The target is a KTSC domain-containing protein from an unclassified Leifsonia.

Target sequence: MNHEQYVQKMSEIGYSREDAEDLIWLSKDSSDLVLRTFNFVPTAEGLYEIWISGDRDDFFRVSGPNGEEFLGTLSDAYEYVFERKRKWREKQARAQQQPE

Starting binder sequence: SMSRKEIGRFVLNLVKRALADKAGNFTLGSVVKEVKKRFTYKQALDALRELGKTSPEALAALNTLDDAIQPALFNPGFDENNQ

Predicted structure:
């Protein structure tokens, strides 16, 4: 998934281009992090870590599918963000339909 | 103060309790609230990840908790009462 594919998929779940782009920060390194944003931090191997802010403005790496800290290509990082927001939109849609 | 392993076991038991409670008296939302009272989300996730290296059950709980806390991390004030 490249940037334009990410924007397209996010639009399919209700995010404008601006909102989809504002969720991501292409960090220079692990000291260059933005609150309430998926921070894509490059590694020496050309892969990316993803850092997010916690509930106390502390930053930590997100977990990958096997429970290890996420490490993947730029494409994998975009897909991670889309999948997390797709899950959140699904929960939001169920809440609007009525409590069970 | 609790060790990382003790935190991991504590959080694992909260997730298990929520998943076992079909009546809905203790939910994943309850787990998030209990974790928030005692730890940062980072502490809880790191503890489950460490425990998950040798426990498939803790690894599953890590993924479950991570999914449950995301709305609160990106939408301050969001209340996930039903999880």
């Amino acid at each position: 998934m490249n940037h334009e594919q990410y924007v397209q998929k996010m639009s399919e779940i209700g995010y404008s281009r601006e909102d989809a782009e504002d969720l991501i920060w292409l960090s220079k390194d692990s000291s260059d992090l933005v609150l309430r944003t998926f921070n894509f931090v490059p590694t020496a191997e050309g892969l990316y870590e993803i850092w997010i802010s916690g509930d106390r403005d502390d930053f930590f790496r997100v977990s990958g599918p096997n429970g290890e800290e996420f490490l993947g290509t730029l494409s994998d990082a975009y897909e991670y963000v889309f999948e997390r927001k797709r899950k959140w939109r699904e929960k939001q849609a169920r809440a609007q339909q009525q409590p069970e | 103060s609790m060790s990382r392993k003790e935190i991991g076991r504590f959080v694992l038991n909260l997730v298990k309790r929520a998943l076992a409670d079909k009546a809905g008296n203790f939910t994943l939302g309850s787990v998030v609230k209990e974790v928030k009272k005692r730890f940062t989300y980072k502490q809880a996730l790191d503890a489950l990840r460490e425990l998950g290296k040798t426990s498939p059950e803790a690894l599953a709980a890590l993924n479950t908790l991570d999914d449950a806390i995301q709305p609160a991390l990106f939408n301050p004030g969001f209340d996930e009462n039903n999880q």

Every structure and binding outcome here comes from prediction, and none has been measured.

## Step 1: R49W and L73W

With R49W and L73W included, the binder is predicted to underperform the starting design, which remains the template for further mutation. In the template, R49 hydrogen-bonds to target S63 and the G67 backbone, while L73 rests against target G54. Tryptophan cannot reproduce arginine's flexible, polar reach and may crowd either site. The variant has no reliable placement, however, so this is only an inference.

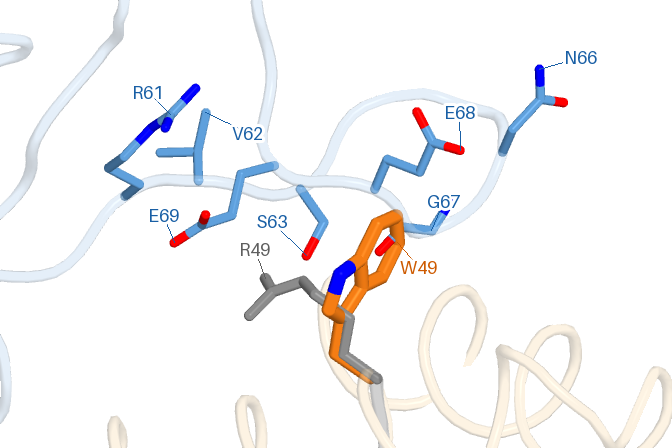
R49W, overlaid on the earlier pose near target S63, G67 and E69, with the old side chain gray, the new one orange and target residues blue. Each close-up shows one of several predicted models, with close polar atoms joined by dashes; the text follows the consensus of the predictions, so the two can differ.

## Step 2: Q70L and F74P

For Q70L with F74P, the prediction is a regression from the template. Binder Q70 hydrogen-bonds to target R84, and F74 lies against target R36, T37, F38 and I52. Leucine lacks the polar amide, while proline removes the aromatic ring and can distort a helix. The variant's position is uncertain, and either mutation could be responsible.

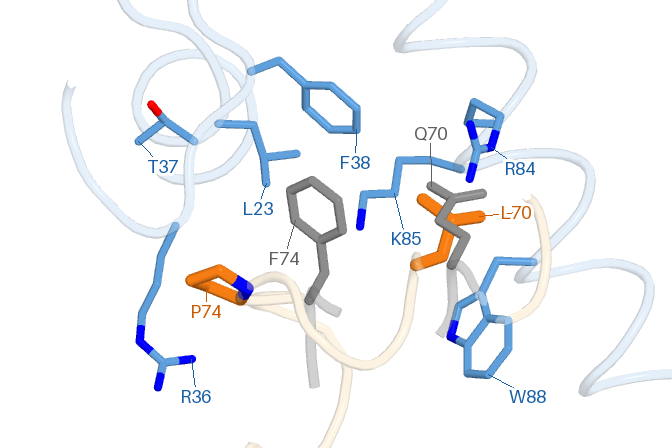
Q70L and F74P near target R36, T37, F38 and R84.

## Step 3: R49D and F78V

Once R49D and F78V are introduced, the predicted interaction weakens. Binder F78 only grazes target W88, whereas R49 has hydrogen bonds to lose, and aspartate would bring a negative charge near target E69. That makes R49D the likelier cause, though no dependable complex emerges to support the idea.

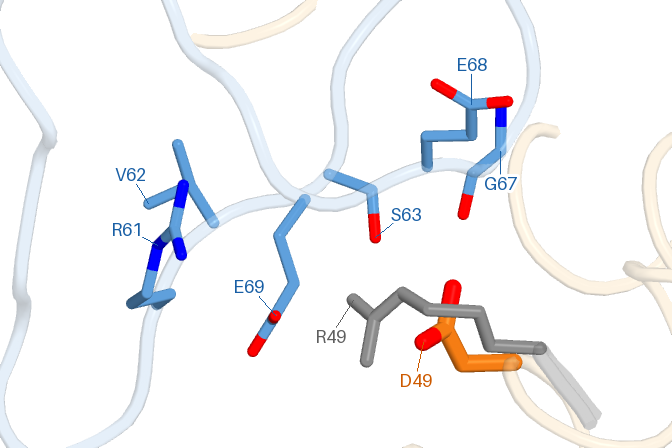
R49D, overlaid on the earlier pose near target S63, G67 and E69.

## Step 4: P71D

With P71D, the binder is expected to outbind the template by a wide margin. Proline in helix 4 simply leans on target W88. Aspartate keeps that contact and forms salt bridges with target R84 and K91, so matching this positive helix surface probably explains the gain. Elsewhere, binder T40 and Y41 shift from target R56 and D55 toward D58 and F60. This variant becomes the template.

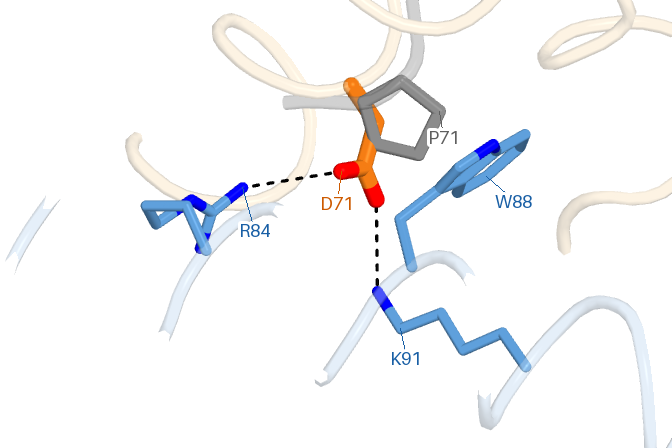
P71D beside target R84, W88 and K91.

## Step 5: Y41L and F74P

Y41L with F74P gives a large predicted regression. Binder L41 preserves the tyrosine's contacts with target D58 and F60. P74, however, touches only target R36, giving up T37, F38, I52 and a backbone hydrogen bond to K85. The contacts point to the missing phenylalanine, although the mutations are not tested separately.

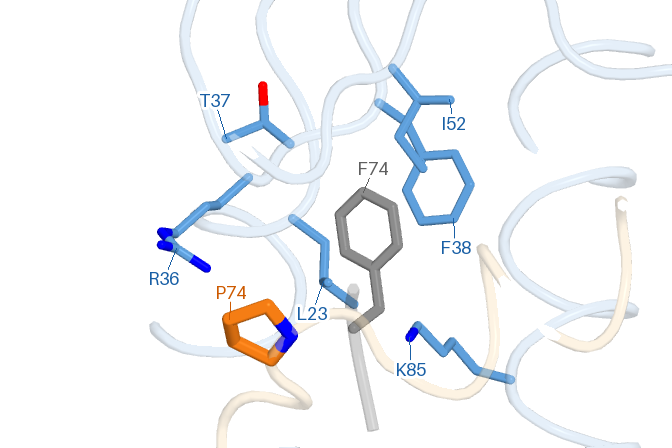
F74P near target R36, T37, F38 and I52.

## Step 6: F74Y

Once F74Y is introduced, modelled binding weakens. The ring keeps its contacts, and tyrosine adds hydrogen bonds to target T37 and S53. Meanwhile, binder T40 loses contact with target D58, and Y41 and K42 lose their backbone bonds to it. Accommodating the hydroxyl may shift the binder, costing more than the new bonds repay.

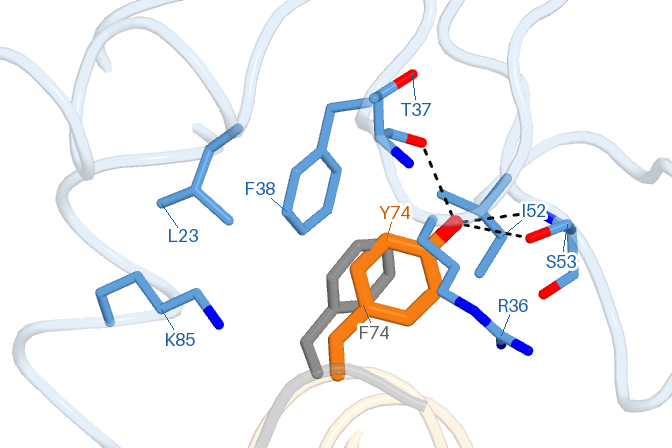
F74Y among target T37, F38, I52 and S53.

## Step 7: F39L

With F39L, the binder is predicted to track the template closely. F39, in a binder loop, just brushes target R56, and leucine makes no lasting contact. The ring appears to contribute little, and the mutation is not kept.

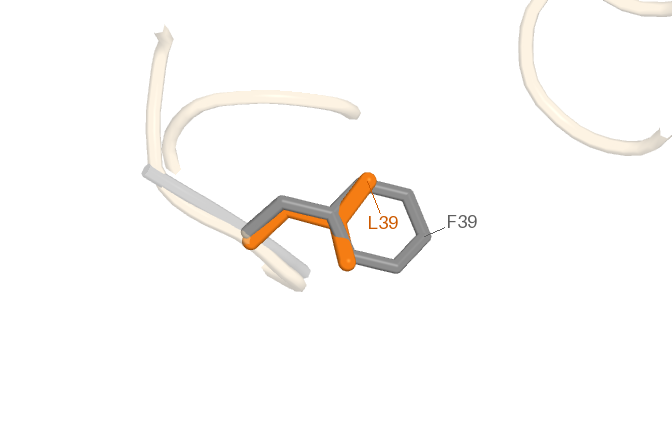
F39L, with no target residue close enough to draw.

## Step 8: K42R and R49E

The prediction for K42R with R49E is a steep regression, and the variant cannot be placed reliably. Binder K42 lies against target F60, and arginine conserves its charge. R49E reverses a charge beside target E69 and removes the group that donates hydrogen bonds to target S63 and G67. It is the more plausible culprit, but is not isolated here.

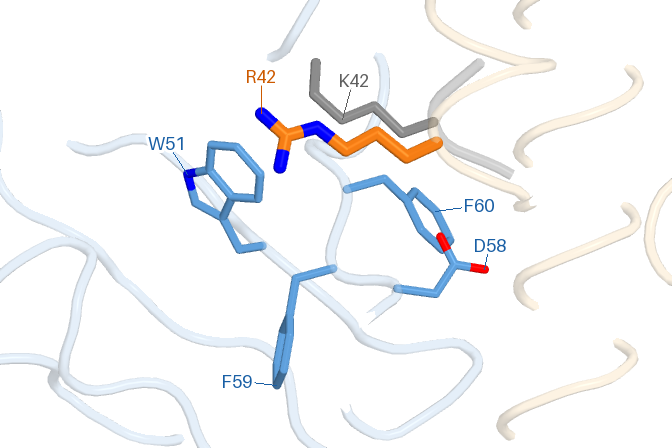
K42R near target W51, D58, F59 and F60.

## Step 9: K36Q and Y41H

Once K36Q and Y41H are introduced, the predicted interaction weakens sharply. Binder position 36 trades a salt bridge with target D55 for a backbone hydrogen bond to R56. H41 still touches target F60, but the backbone bonds from binder positions 41 and 42 to target D58 disappear. Together the mutations seem to loosen the hold on this acidic loop.

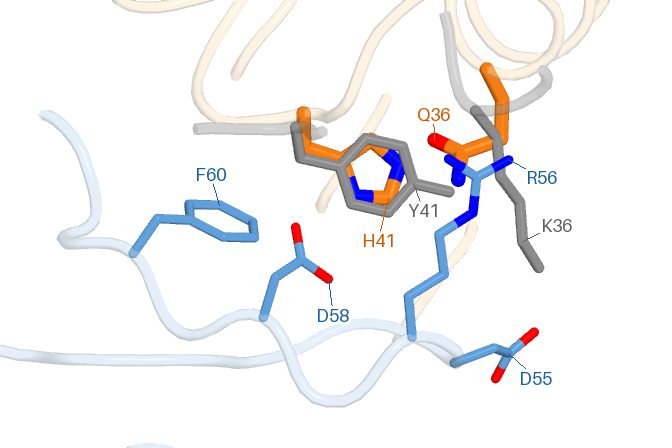
K36Q and Y41H near target D55, R56, D58 and F60.

## Step 10: Q70A and N75Y

With Q70A and N75Y, the binder is expected to fall far short of the template. Binder Q70 hydrogen-bonds to target Y80 and R84 and touches I52, whereas alanine keeps only a contact with R84. Binder Y75 stays against target W88 but lacks the asparagine's hydrogen bond to K85. Both sites lose polar contacts, which may account for the drop.

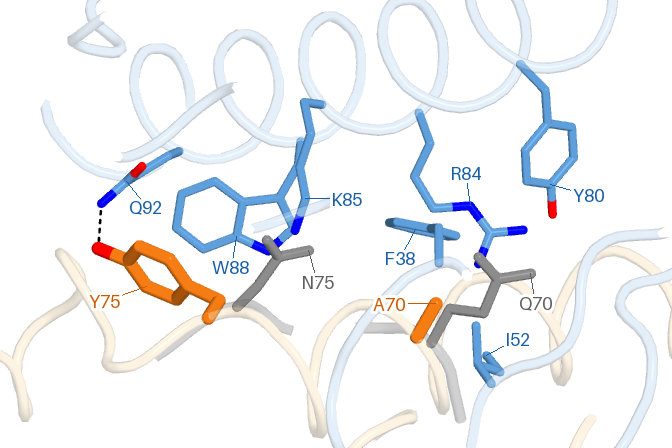
Q70A and N75Y near target I52, Y80, R84, K85 and W88.

## Step 11: N75Y

N75Y alone gives a predicted regression. Here tyrosine keeps the contacts with target K85 and W88 and adds a hydrogen bond to Y15, while binder F74 loses its backbone bond to K85. These changes do not clearly explain the result. The loss is smaller than in step 10, suggesting that Q70A carries a cost of its own.

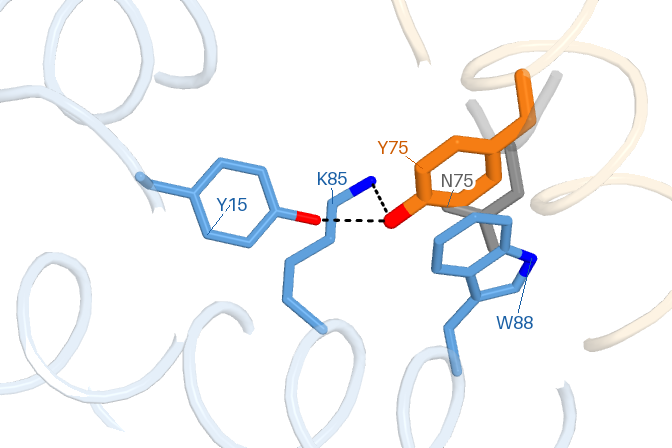
N75Y beside target Y15, K85 and W88.

## Step 12: K42W

Once K42W is introduced, computed binding weakens. Tryptophan lies against target F60 as lysine does, but the backbone hydrogen bond to target D58 is lost. The bulky ring may nudge the start of helix 3 out of position in this template. Binder D46 also moves away from the like-charged target E69, apparently without making up the loss.

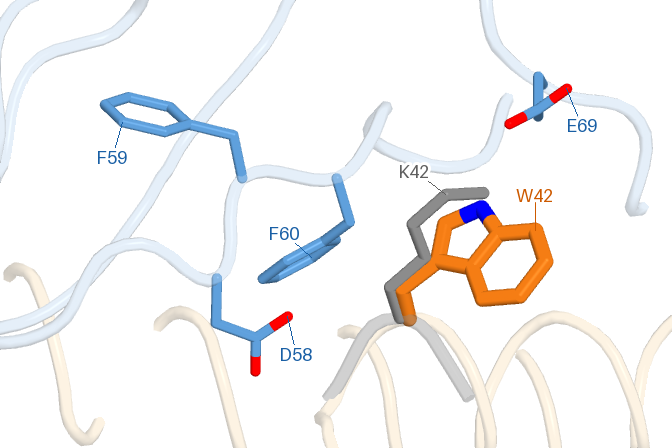
K42W near target D58, F59 and F60.

## Step 13: D66E

With D66E, the binder is predicted to outbind the template. Aspartate in helix 4 merely touches target S63. Glutamate, one methylene longer, hydrogen-bonds to both the side chain and the backbone of S63 and also contacts V62. Since the charge is unchanged, reach is the likely advantage. Binder F74 gains contact with target L23 and loses its backbone bond to K85. This variant becomes the template.

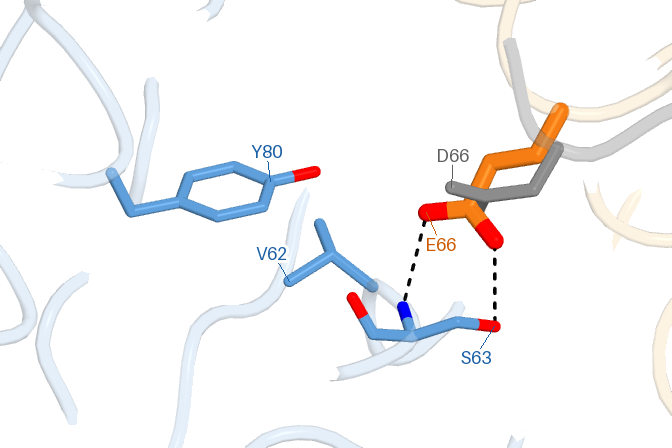
D66E beside target V62, S63 and Y80.

## Step 14: K5E

For K5E, the prediction is essentially no change from the template. Neither residue at this helix 1 position makes a stable contact with the target, which probably explains why reversing the charge matters so little. The template keeps K5.

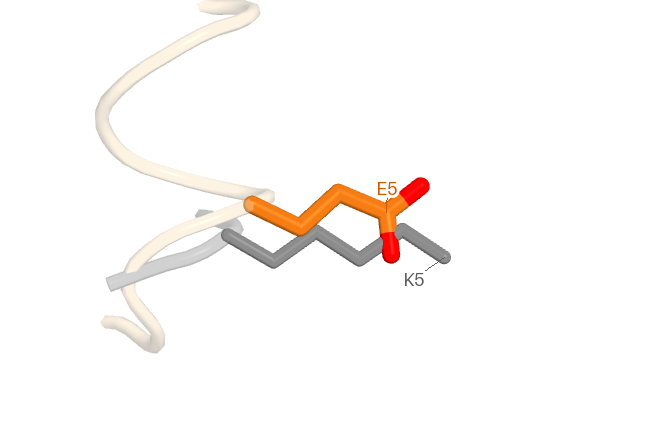
K5E, with no target residue close enough to draw.

## Step 15: L45Y

Once L45Y is introduced, the modelled interaction weakens greatly. Both side chains meet target F60 from helix 3. Elsewhere, binder L73 leaves target G54 and F78 settles against W88. These modest changes do not account for so large a loss, though tyrosine may be too long or too polar for the space that leucine fills.

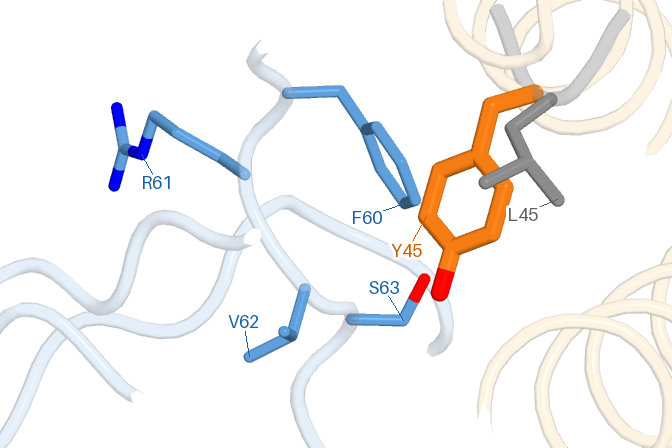
L45Y near target F60, R61, V62 and S63.

## Step 16: E66A and Q70N

With E66A and Q70N, the binder is expected to underperform the template badly. Binder A66 loses the hydrogen bonds to target S63 and scarcely reaches it. N70 keeps the bond to target Y80 and touches F38, but loses the bond to R84 and the contact with I52. Both side chains are probably too short, and contacts gained elsewhere do not compensate.

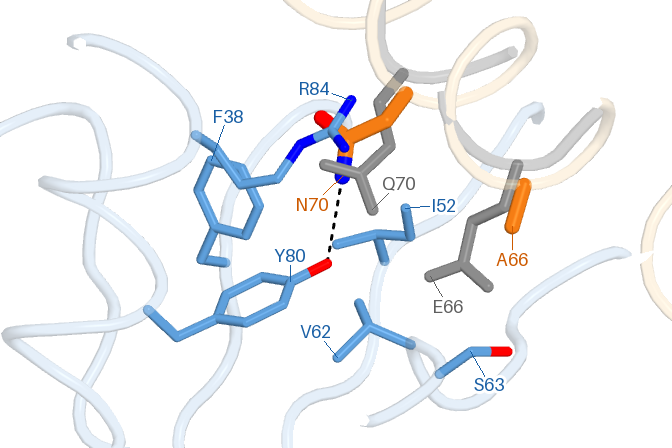
E66A and Q70N near target V62, S63, Y80 and R84.

## Step 17: K42W and D67E

K42W with D67E yields about the same prediction as the template, and neither is kept. Binder W42 loses contact with target F59 but retains F60 and, unlike in step 12, the backbone bond to D58. Binder E67 keeps the salt bridge with target R84 and exchanges K87 for K91. The preserved D58 bond may explain why tryptophan is tolerated here, with either D67E or the newer template making the difference.

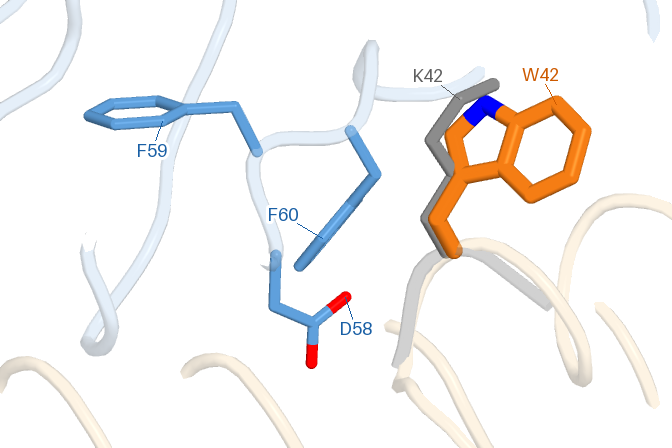
K42W beside target D58, F59 and F60.

## Step 18: A60K and A68F

Once A60K and A68F are introduced, the predicted interaction strengthens. Neither helix 4 position makes a lasting target contact, before or after. Elsewhere, binder R49 gains a hydrogen bond to the backbone of target R61, and F74 and N75 bond to target K85, while binder L73 and F74 lose contact with target F60 and L23, respectively. The effect is presumably indirect, perhaps through the seating of helix 4, and cannot be assigned to either mutation. Both are kept.

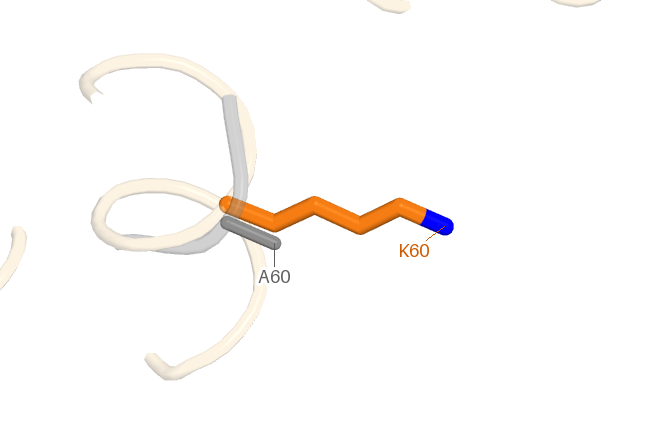
A60K, with no target residue close enough to draw.

## The resulting design

The best design carries A60K, D66E, A68F and P71D. It is predicted to bind far better than the starting design, with a confidently modelled interface.

Final binder sequence: SMSRKEIGRFVLNLVKRALADKAGNFTLGSVVKEVKKRFTYKQALDALRELGKTSPEALKALNTLEDFIQDALFNPGFDENNQ

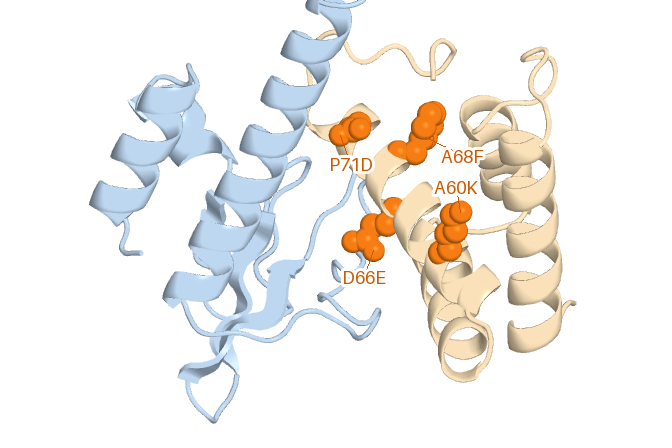
The final complex, with the target pale blue, the binder pale orange and the side chains that differ from the start as orange spheres.

## What the predictions favor

On helix 4, the predictions favor acidic residues at binder positions 67 and 71, facing target R84 and K91, with D71 giving the largest gain. Polar side chains also need sufficient reach: glutamate at 66 for target S63, and glutamine at 70 for target Y80 and R84. Phenylalanine suits position 74, against target R36, T37, F38 and I52, and asparagine suits 75, beside target K85 and W88.

On helix 3, binder Y41, K42 and L45 gather around target F60, and the backbone at 41 and 42 holds target D58. Arginine appears to suit position 49, where it bonds to the target's R61–G67 loop, although its replacements are tested only alongside other mutations.

The predictions argue against tyrosine at binder positions 45, 74 and 75, and against changes that release target D58. Paired mutations also caution against proline at 74, acids or tryptophan at 49, and shorter side chains at 66 and 70. Extra hydrogen bonds are favored only when the rest of the interface stays in place.